Sequence variants of a minibinder against an aphid serine/threonine kinase

The target is a non-specific serine/threonine protein kinase from Aphididae.

Target sequence: MSGDDRRQSSCCRRVVFDRVLGKGTFSTVYKALVEPDGVRIALKIVHLQDITADHKTLLDCLNEINNLKKLNHPNIIRCLWWDYVDSELKIGLELATGGDLRRIIREHYDNFCLIDEPIIWSCAVQLSSALYHMYESRIMHRDIKPANIFVYGLDEEKHSMYERWKRVKIKLGDFGFSKVITDGQDMMCRSVLGSPLYMSPERMLHQKYYFDSDIWSMACVIYELVALQAPFHLNTLDMNLMTKRIINGFYPPIPSDSYSIKITKFIDSCIIVNHKFRPKISYVLRQARRGLAESRNHVL

Starting binder sequence: GSVTLEEIRRGLRGVYEKAMAFLEEQRRRIDAAGGINDPDDKRQLAEVYFDFFFRQYLPLLVRSLRRRLAQ

Predicted starting complex, target first:
């Protein structure tokens, strides 16, 4: 069962595949059932045959698993176990019951309504809390985007958007989840082509980057919750224009009558081209908590 | 419920004025954007900002007006 260094007392994990949740270049993610416990998981299988000639790449995968197992935080997806058999790396992960954060954006976009501000602040607190823990653990995420932020506790039976989402818990997933490449999907084709949407300027320019690069990406996610569109979104693929927008910090301002000035200031303080002027994560978390507390005092 | 036609017309004028102010400000920002000088790039940005307006901002303004008039 556990293939790395210690035998489990019950070493046989029998996994029954349900369906494919996503595919990447070297990996596939399945919804699966672990017997005999009956626990449902997200099972990621990395096909190392395609990369085994690159010994460094294999070591990087194993180091990333080791780092993920160090992270124990309520807003970070838990790696339950891993195994290496027959040139396949198998990773058992918590299964998201509500999908990912693209869902809240899609639902509100399709219904022509804005996400309630306390929910956005709650997401900002939860993401900032996860990033704070990662910073203290000296781990950078490097791929923060709505597709990697998983949803729990969605009240599927409520019709009101606020009631559906007000108690949602979100968990940052590792970048190890394959990007979903679903043939025939219009939104997936644009998503595949727009993978750099959340990259900081320094990453787009192939420069060294640090933890404040994750702060930029998180702020792009918070912007997208506010605007229902990523800050550097383009209707057609144009990597040159996207890069110009990112390196100049050129994104649409949030209309002044949509949300409090506090959320606009929070976002704008993080989407700063010169990474040295971005706030530290401890300050970001403190501001997010303050914003959440103040949004709960608002009476409509 | 005695919403008058004049109240509706005044509300719609307010929506129109906010919408045009937003669009004009975005046009000015695109025209002034440093590092983005190619006319085709400016056209693509205008399309994105126009789409953002129609999909996000305009429906919000209309919905807000409808709620005020229902009071």
């Amino acid at each position: 069962m556990s293939g790395d260094d210690r035998r489990q007392s019950s070493c046989c994990r029998r996994v029954v595949f349900d369906r494919v949740l996503g595919k990447g270049t070297f990996s596939t993610v399945y919804k699966a059932l672990v017997e005999p416990d009956g626990v449902r998981i997200a099972l990621k299988i990395v096909h190392l045959q395609d990369i085994t000639a690159d010994h460094k790449t294999l070591l990087d995968c194993l180091n990333e698993i080791n780092n993920l197992k160090k992270l124990n935080h309520p807003n970070i997806i838990r790696c339950l176990w891993w195994d290496y058999v027959d040139s396949e790396l198998k990773i058992g992960l918590e299964l998201a019951t509500g999908g990912d954060l693209r869902r809240i954006i899609r639902e509100h976009y399709d219904n022509f309504c804005l996400i309630d501000e306390p929910i956005i602040w709650s997401c900002a607190v939860q993401l900032s809390s996860a990033l704070y823990h990662m910073y203290e653990s000296r781990i950078m995420h490097r791929d923060i985007k709505p597709a990697n932020i998983f949803v729990y506790g969605l009240d599927e039976e409520k019709h009101s958007m606020y009631e559906r989402w007000k108690r949602v818990k979100i968990k940052l997933g590792d970048f190890g989840f394959s990007k979903v490449i679903t043939d025939g999907q219009d939104m997936m084709c644009r998503s595949v082509l727009g993978s750099p949407l959340y990259m900081s300027p320094e990453r787009m320019l192939h420069q060294k980057y640090y933890f404040d690069s994750d702060i930029w990406s998180m702020a792009c996610v918070i912007y997208e919750l506010v605007a229902l569109q990523a800050p550097f979104h383009l209707n057609t693929l144009d990597m040159n224009l996207m890069t110009k927008r990112i390196i100049n910090g050129f994104y649409p301002p949030i209309p002044s009558d949509s949300y409090s000035i506090k959320i606009t200031k929070f976002i704008d303080s993080c989407i700063i081209v010169n990474h040295k002027f971005r706030p530290k994560i401890s300050y970001v978390l403190r501001q997010a908590r303050r914003g959440l507390a103040e949004s709960r005092n608002h009476v409509l | 419920g005695s919403v008058t036609l004049e109240e509706i017309r005044r509300g719609l004028r307010g929506v129109y004025e906010k919408a045009m102010a937003f669009l004009e400000e975005q046009r000015r920002r695109i025209d002034a954007a440093g590092g983005i000088n190619d006319p085709d790039d400016k056209r693509q940005l205008a399309e994105v900002y126009f789409d953002f307006f129609f999909r996000q901002y305009l429906p919000l303004l209309v919905r807000s007006l409808r709620r005020r008039l229902a009071q």

All structures and outcomes described here are computed predictions, and none rests on a binding measurement.

Candidate 1 introduces Y49L into helix 2 of the starting binder, which is the initial reference, and predicted binding is reduced. Binder Y49 rests against target P252, whereas the leucine variant cannot be placed on the target with confidence. The smaller side chain may support this interface less well, but there are no reliable new contacts to confirm this. The edit is dropped.

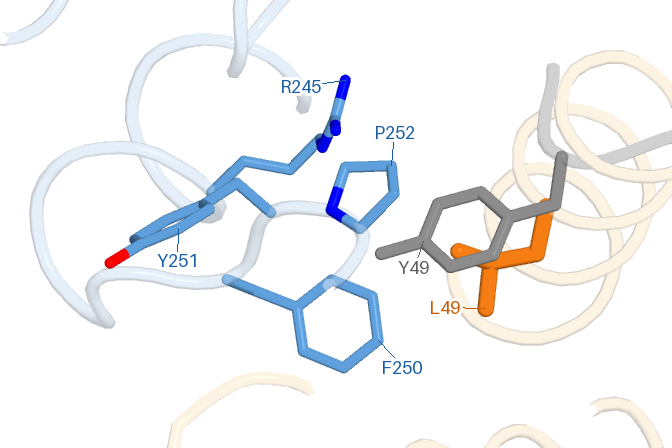
The binder edit Y49L near target R245, F250, Y251 and P252, with the old side chain in gray, the new one in orange and target residues in blue. Dashes in these pictures mark polar contacts in a single prediction; the text follows the consensus of the predictions, so the two can differ.

Candidate 2 carries F52Q, also in helix 2, and is predicted to be advantageous. The phenylalanine lies against target A227 and P255. Glutamine keeps the A227 contact, reaches target Y223 and P252, and forms a hydrogen bond with Y223. Binder Y49 also gains a hydrogen bond to the backbone of target Y251, while binder R29 loses its packing against target F250 and P253. The new polar contacts may outweigh the lost nonpolar surface. This candidate becomes the reference.

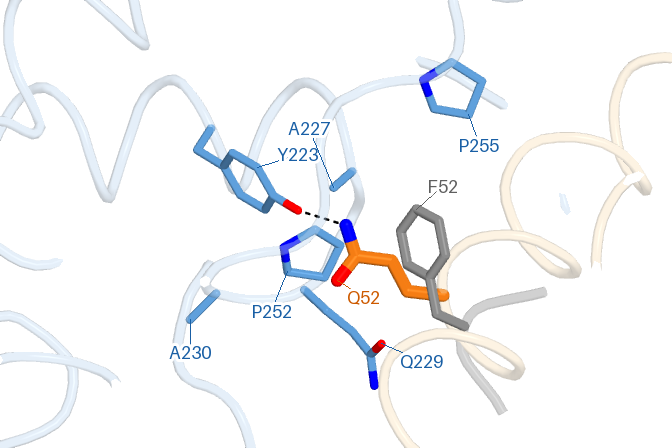
The binder edit F52Q with target Y223, A227, Q229, A230, P252 and P255.

With V48W, candidate 3 shows greatly reduced predicted binding. In the reference, this helix 2 valine sits against target H233 and L234; with tryptophan, no dependable binding arrangement emerges. The bulky indole probably does not fit a space that suits a compact aliphatic group. Valine is retained.

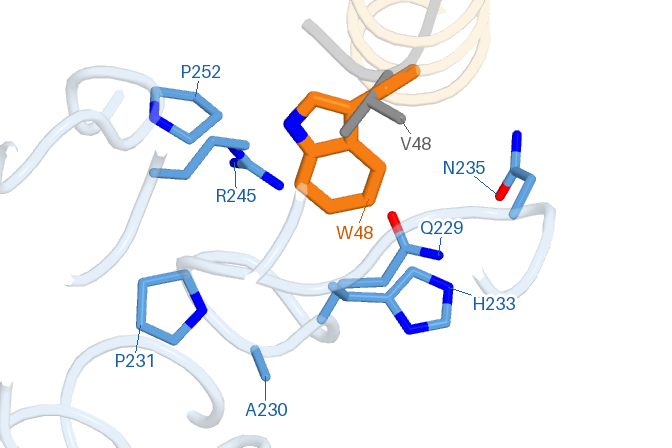
The binder edit V48W amid target Q229, A230, P231, H233, N235, R245 and P252.

In candidate 4, Y49F is predicted to be tolerated. Removing the hydroxyl eliminates the hydrogen bond to the backbone of target Y251, but the ring still meets Y251 and P252 and now touches F250. Binder R29 forms its own hydrogen bond to the Y251 backbone, which may compensate. The hydroxyl appears dispensable in this setting, and the reference stays as it is.

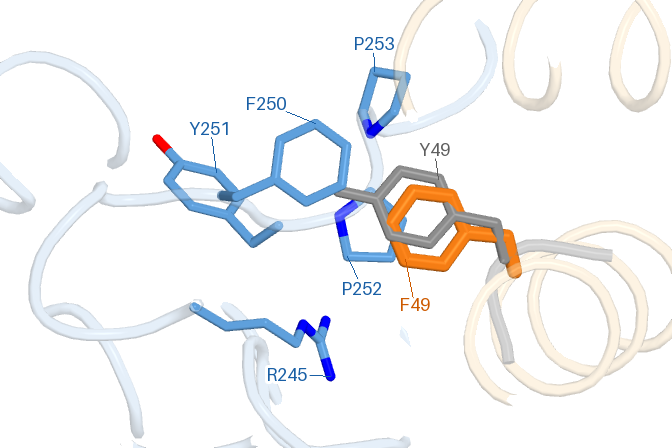
The binder edit Y49F beside target R245, F250, Y251, P252 and P253.

Candidate 5 contains P59T, and predicted binding is greatly improved. The proline contacts target loop residues F112 and L114, and threonine keeps both while adding C113. Elsewhere, binder F53 shifts from target P255 to P252 and P253, and binder F22 regains contact with P255. These changes seem modest for so large an effect. Position 59 lies within helix 2, where proline cannot donate a backbone hydrogen bond, so a more regular helix is a likely explanation. The new reference carries F52Q and P59T.

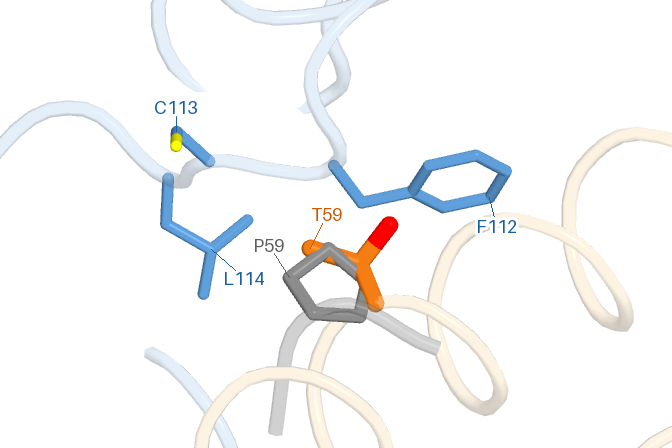
The binder edit P59T next to target F112, C113 and L114.

Y49A, the edit in candidate 6, is predicted to be damaging. In the current reference, the tyrosine hydrogen-bonds to the backbone of target F250 and Y251 and lies against Y251 and P252. Alanine only grazes P252, which suggests that a methyl group is too short to engage this loop. The edit is not kept.

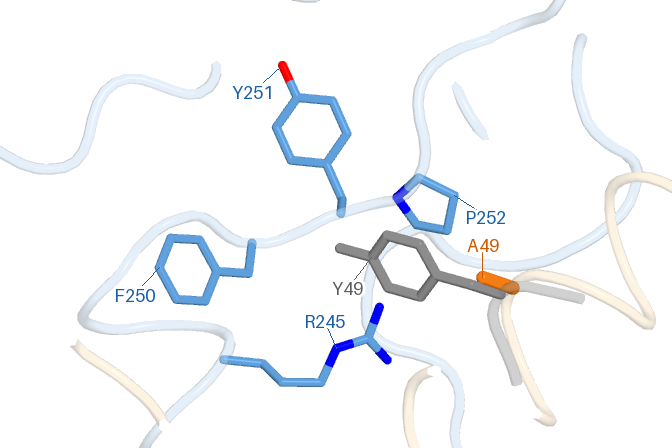
The binder edit Y49A with target R245, F250, Y251 and P252.

Candidate 7 combines R55V and R66S in helix 2, and predicted binding is reduced. Binder R55 donates a hydrogen bond to the backbone of target Y109 and lies along Y109 and F112; valine retains only the packing against Y109. Binder R66 bonds to the backbone of target N111 and F112, whereas serine makes no lasting contact. Binder Q56 gains hydrogen bonds to the backbone of target V226 and A227, apparently without offsetting these losses. Arginine's long reach probably matters here, although the cost cannot be assigned to either edit alone. Both arginines stay.

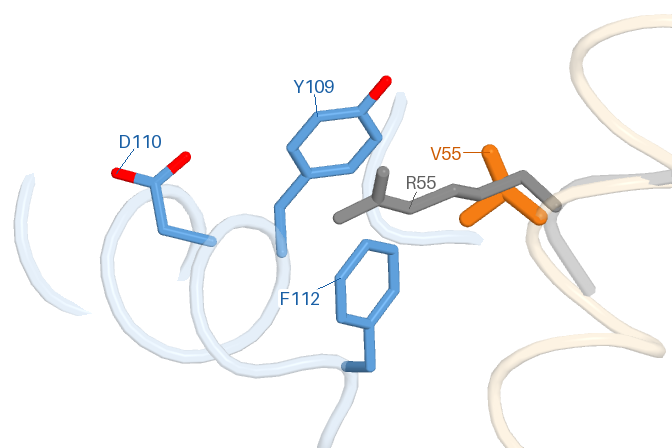
The binder edit R55V near target Y109, D110 and F112.

For candidate 8, the helix 2 edit Y57F is predicted to be damaging. Both rings contact target P255 and D257, and the only contact lost is between binder F22 and target P253. The contacts do not readily explain the result, though a hydroxyl may suit the neighborhood of the charged D257 better than a bare ring does. The reference keeps tyrosine.

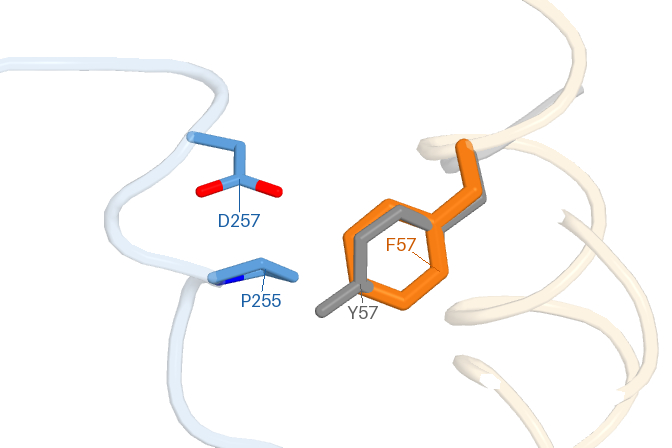
The binder edit Y57F beside target P255 and D257.

Candidate 9 pairs L45V with L60E, both in helix 2, and leaves predicted binding essentially unchanged. Binder V45 preserves the contact with target R245 and adds L241. At binder position 60, leucine's packing against target D257 and S258 gives way to hydrogen bonds from glutamate to S256 and the D257 backbone. Both positions may be permissive, or the two effects may cancel. Neither edit is carried forward.

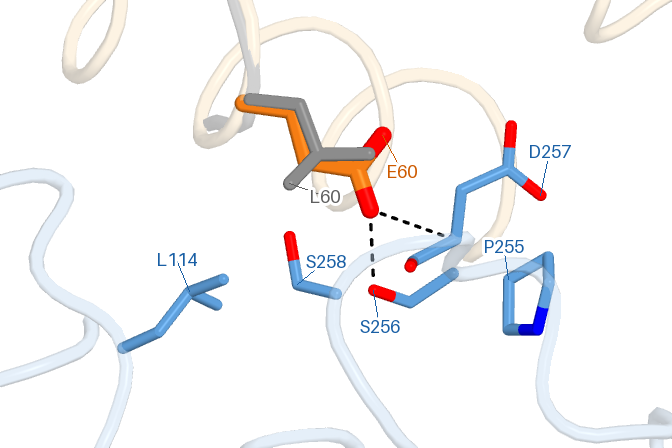
The binder edit L60E with target L114, P255, S256, D257 and S258.

Q44R and T59V, made together in candidate 10, are predicted to be tolerated. In helix 2, R44 keeps the glutamine's contact with target L241 and adds a salt bridge to D238 and a hydrogen bond to the T236 backbone, yet the pair brings no net gain. Binder V59 touches target F112, C113 and L114 just as threonine does. This fits the idea that the earlier gain at position 59 comes from removing proline more than from adding a hydroxyl. The reference stands.

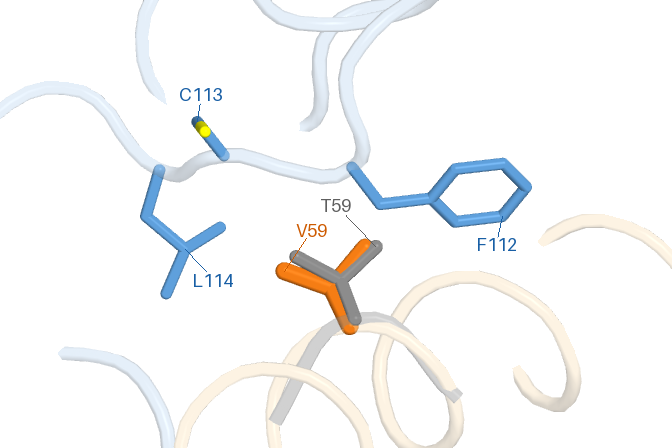
The binder edit T59V next to target F112, C113 and L114.

Candidate 11 introduces L58P, which is predicted to be severely damaging. Either side chain contacts target F112, but farther along the interface binder Y49 loses its hydrogen bond to the target Y251 backbone, and binder F53 loses contact with target P252 and P253. Proline plausibly distorts helix 2 and displaces residues in the preceding turns. Leucine is retained.

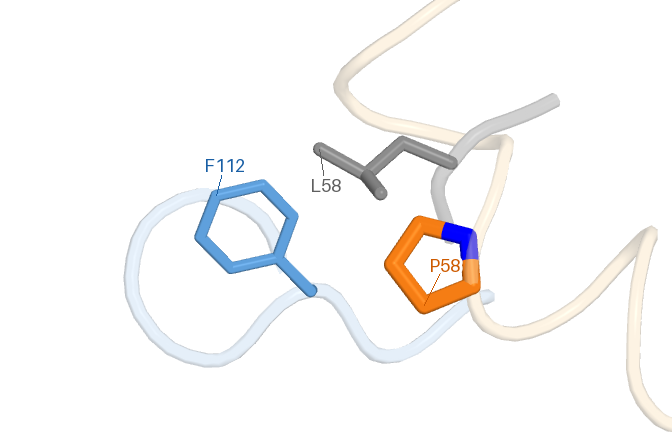
The binder edit L58P beside target F112.

In candidate 12, Q26E in helix 1 accompanies the reversion Q52F, and predicted binding is improved. Binder E26 rests on target P253, as the glutamine does. F52 gives up the hydrogen bond to target Y223, but its packing extends beyond P252 to Y223, A227 and Q229. Hydrogen bonds also form from binder Q56 to the target A227 backbone and from binder Y57 to target D257. Because the opposite edit at position 52 is favorable in candidate 2, phenylalanine is not simply the better residue. It may fit better once P59 is gone, or Q26E may supply the gain; no candidate separates the two. Both edits enter the reference.

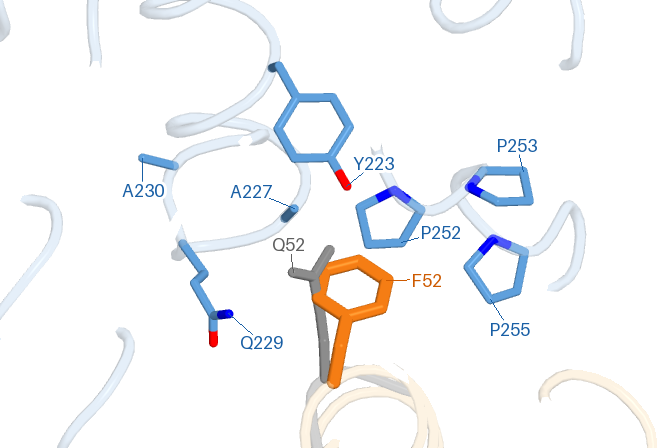
The binder edit Q52F amid target Y223, A227, Q229, A230, P252, P253 and P255.

Candidate 13 applies Y49L to this reference, and predicted binding is about unchanged. Leucine keeps contact with target P252 but loses the packing against Y251 and both backbone hydrogen bonds. Meanwhile, binder I36 gains contact with target L241, and binder V48 with target H233 and N235. The contrast with candidate 1 suggests that an interface better supported elsewhere depends less on this tyrosine. The edit is not adopted.

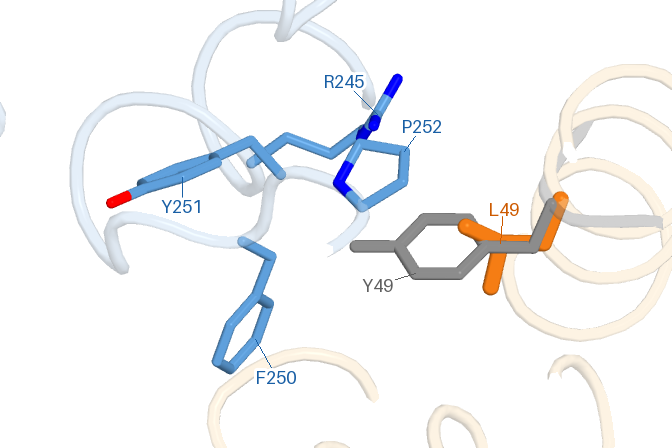
The binder edit Y49L near target R245, F250, Y251 and P252.

Candidate 14 carries Q56S and R63L in helix 2, a combination predicted to be tolerated. Serine loses the glutamine's hydrogen bond to the target A227 backbone and only brushes P255. Leucine settles against target L114, which the arginine scarcely reaches. A loss at one site may balance a gain at the other, or both may be minor. The reference is retained.

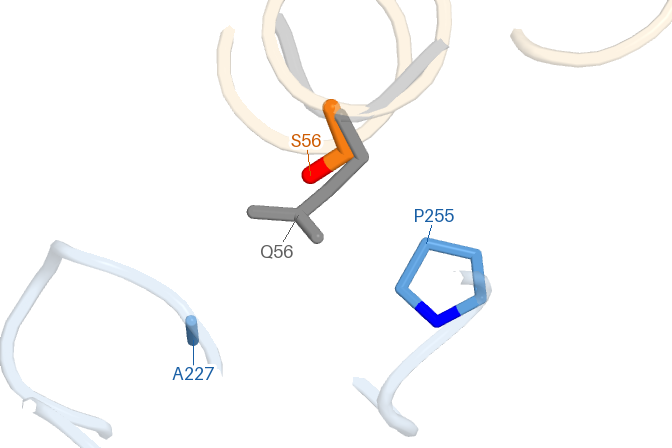
The binder edit Q56S with target A227 and P255.

The best design overall is candidate 12, whose predicted binding is greatly improved over the start and whose interface is modelled with confidence. Since position 52 returns to phenylalanine, it differs from the start only by Q26E and P59T.

Final binder sequence: GSVTLEEIRRGLRGVYEKAMAFLEEERRRIDAAGGINDPDDKRQLAEVYFDFFFRQYLTLLVRSLRRRLAQ

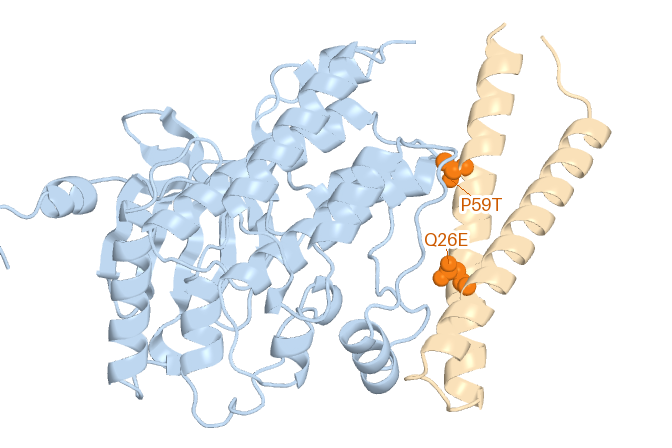
The final complex, with the target in pale blue, the binder in pale orange and the side chains changed by Q26E and P59T as orange spheres.

Against this target, the predictions chiefly favor a helix 2 free of proline at positions 58 and 59, where leucine and a small branched residue, respectively, meet the target loop around F112. They favor keeping the binder pair R55 and R66, long donors that reach the target backbone from Y109 to F112. Aromatic binder residues Y49, F53 and Y57 cover the proline-rich target stretch from Y251 to D257, with helix 1 packing alongside. Tyrosine is preferred to phenylalanine at position 57. Position 49 calls for a sizeable side chain, with phenylalanine tolerated and leucine acceptable only in some backgrounds. Position 52, facing target Y223, suits glutamine or phenylalanine depending on context, and position 48 suits a compact hydrophobic residue. Binder positions 44, 45, 56, 60 and 63 appear more permissive, although only paired edits test them. Besides proline in the middle of helix 2, the predictions disfavor tryptophan at position 48, alanine at position 49 and shortening R55 and R66 together.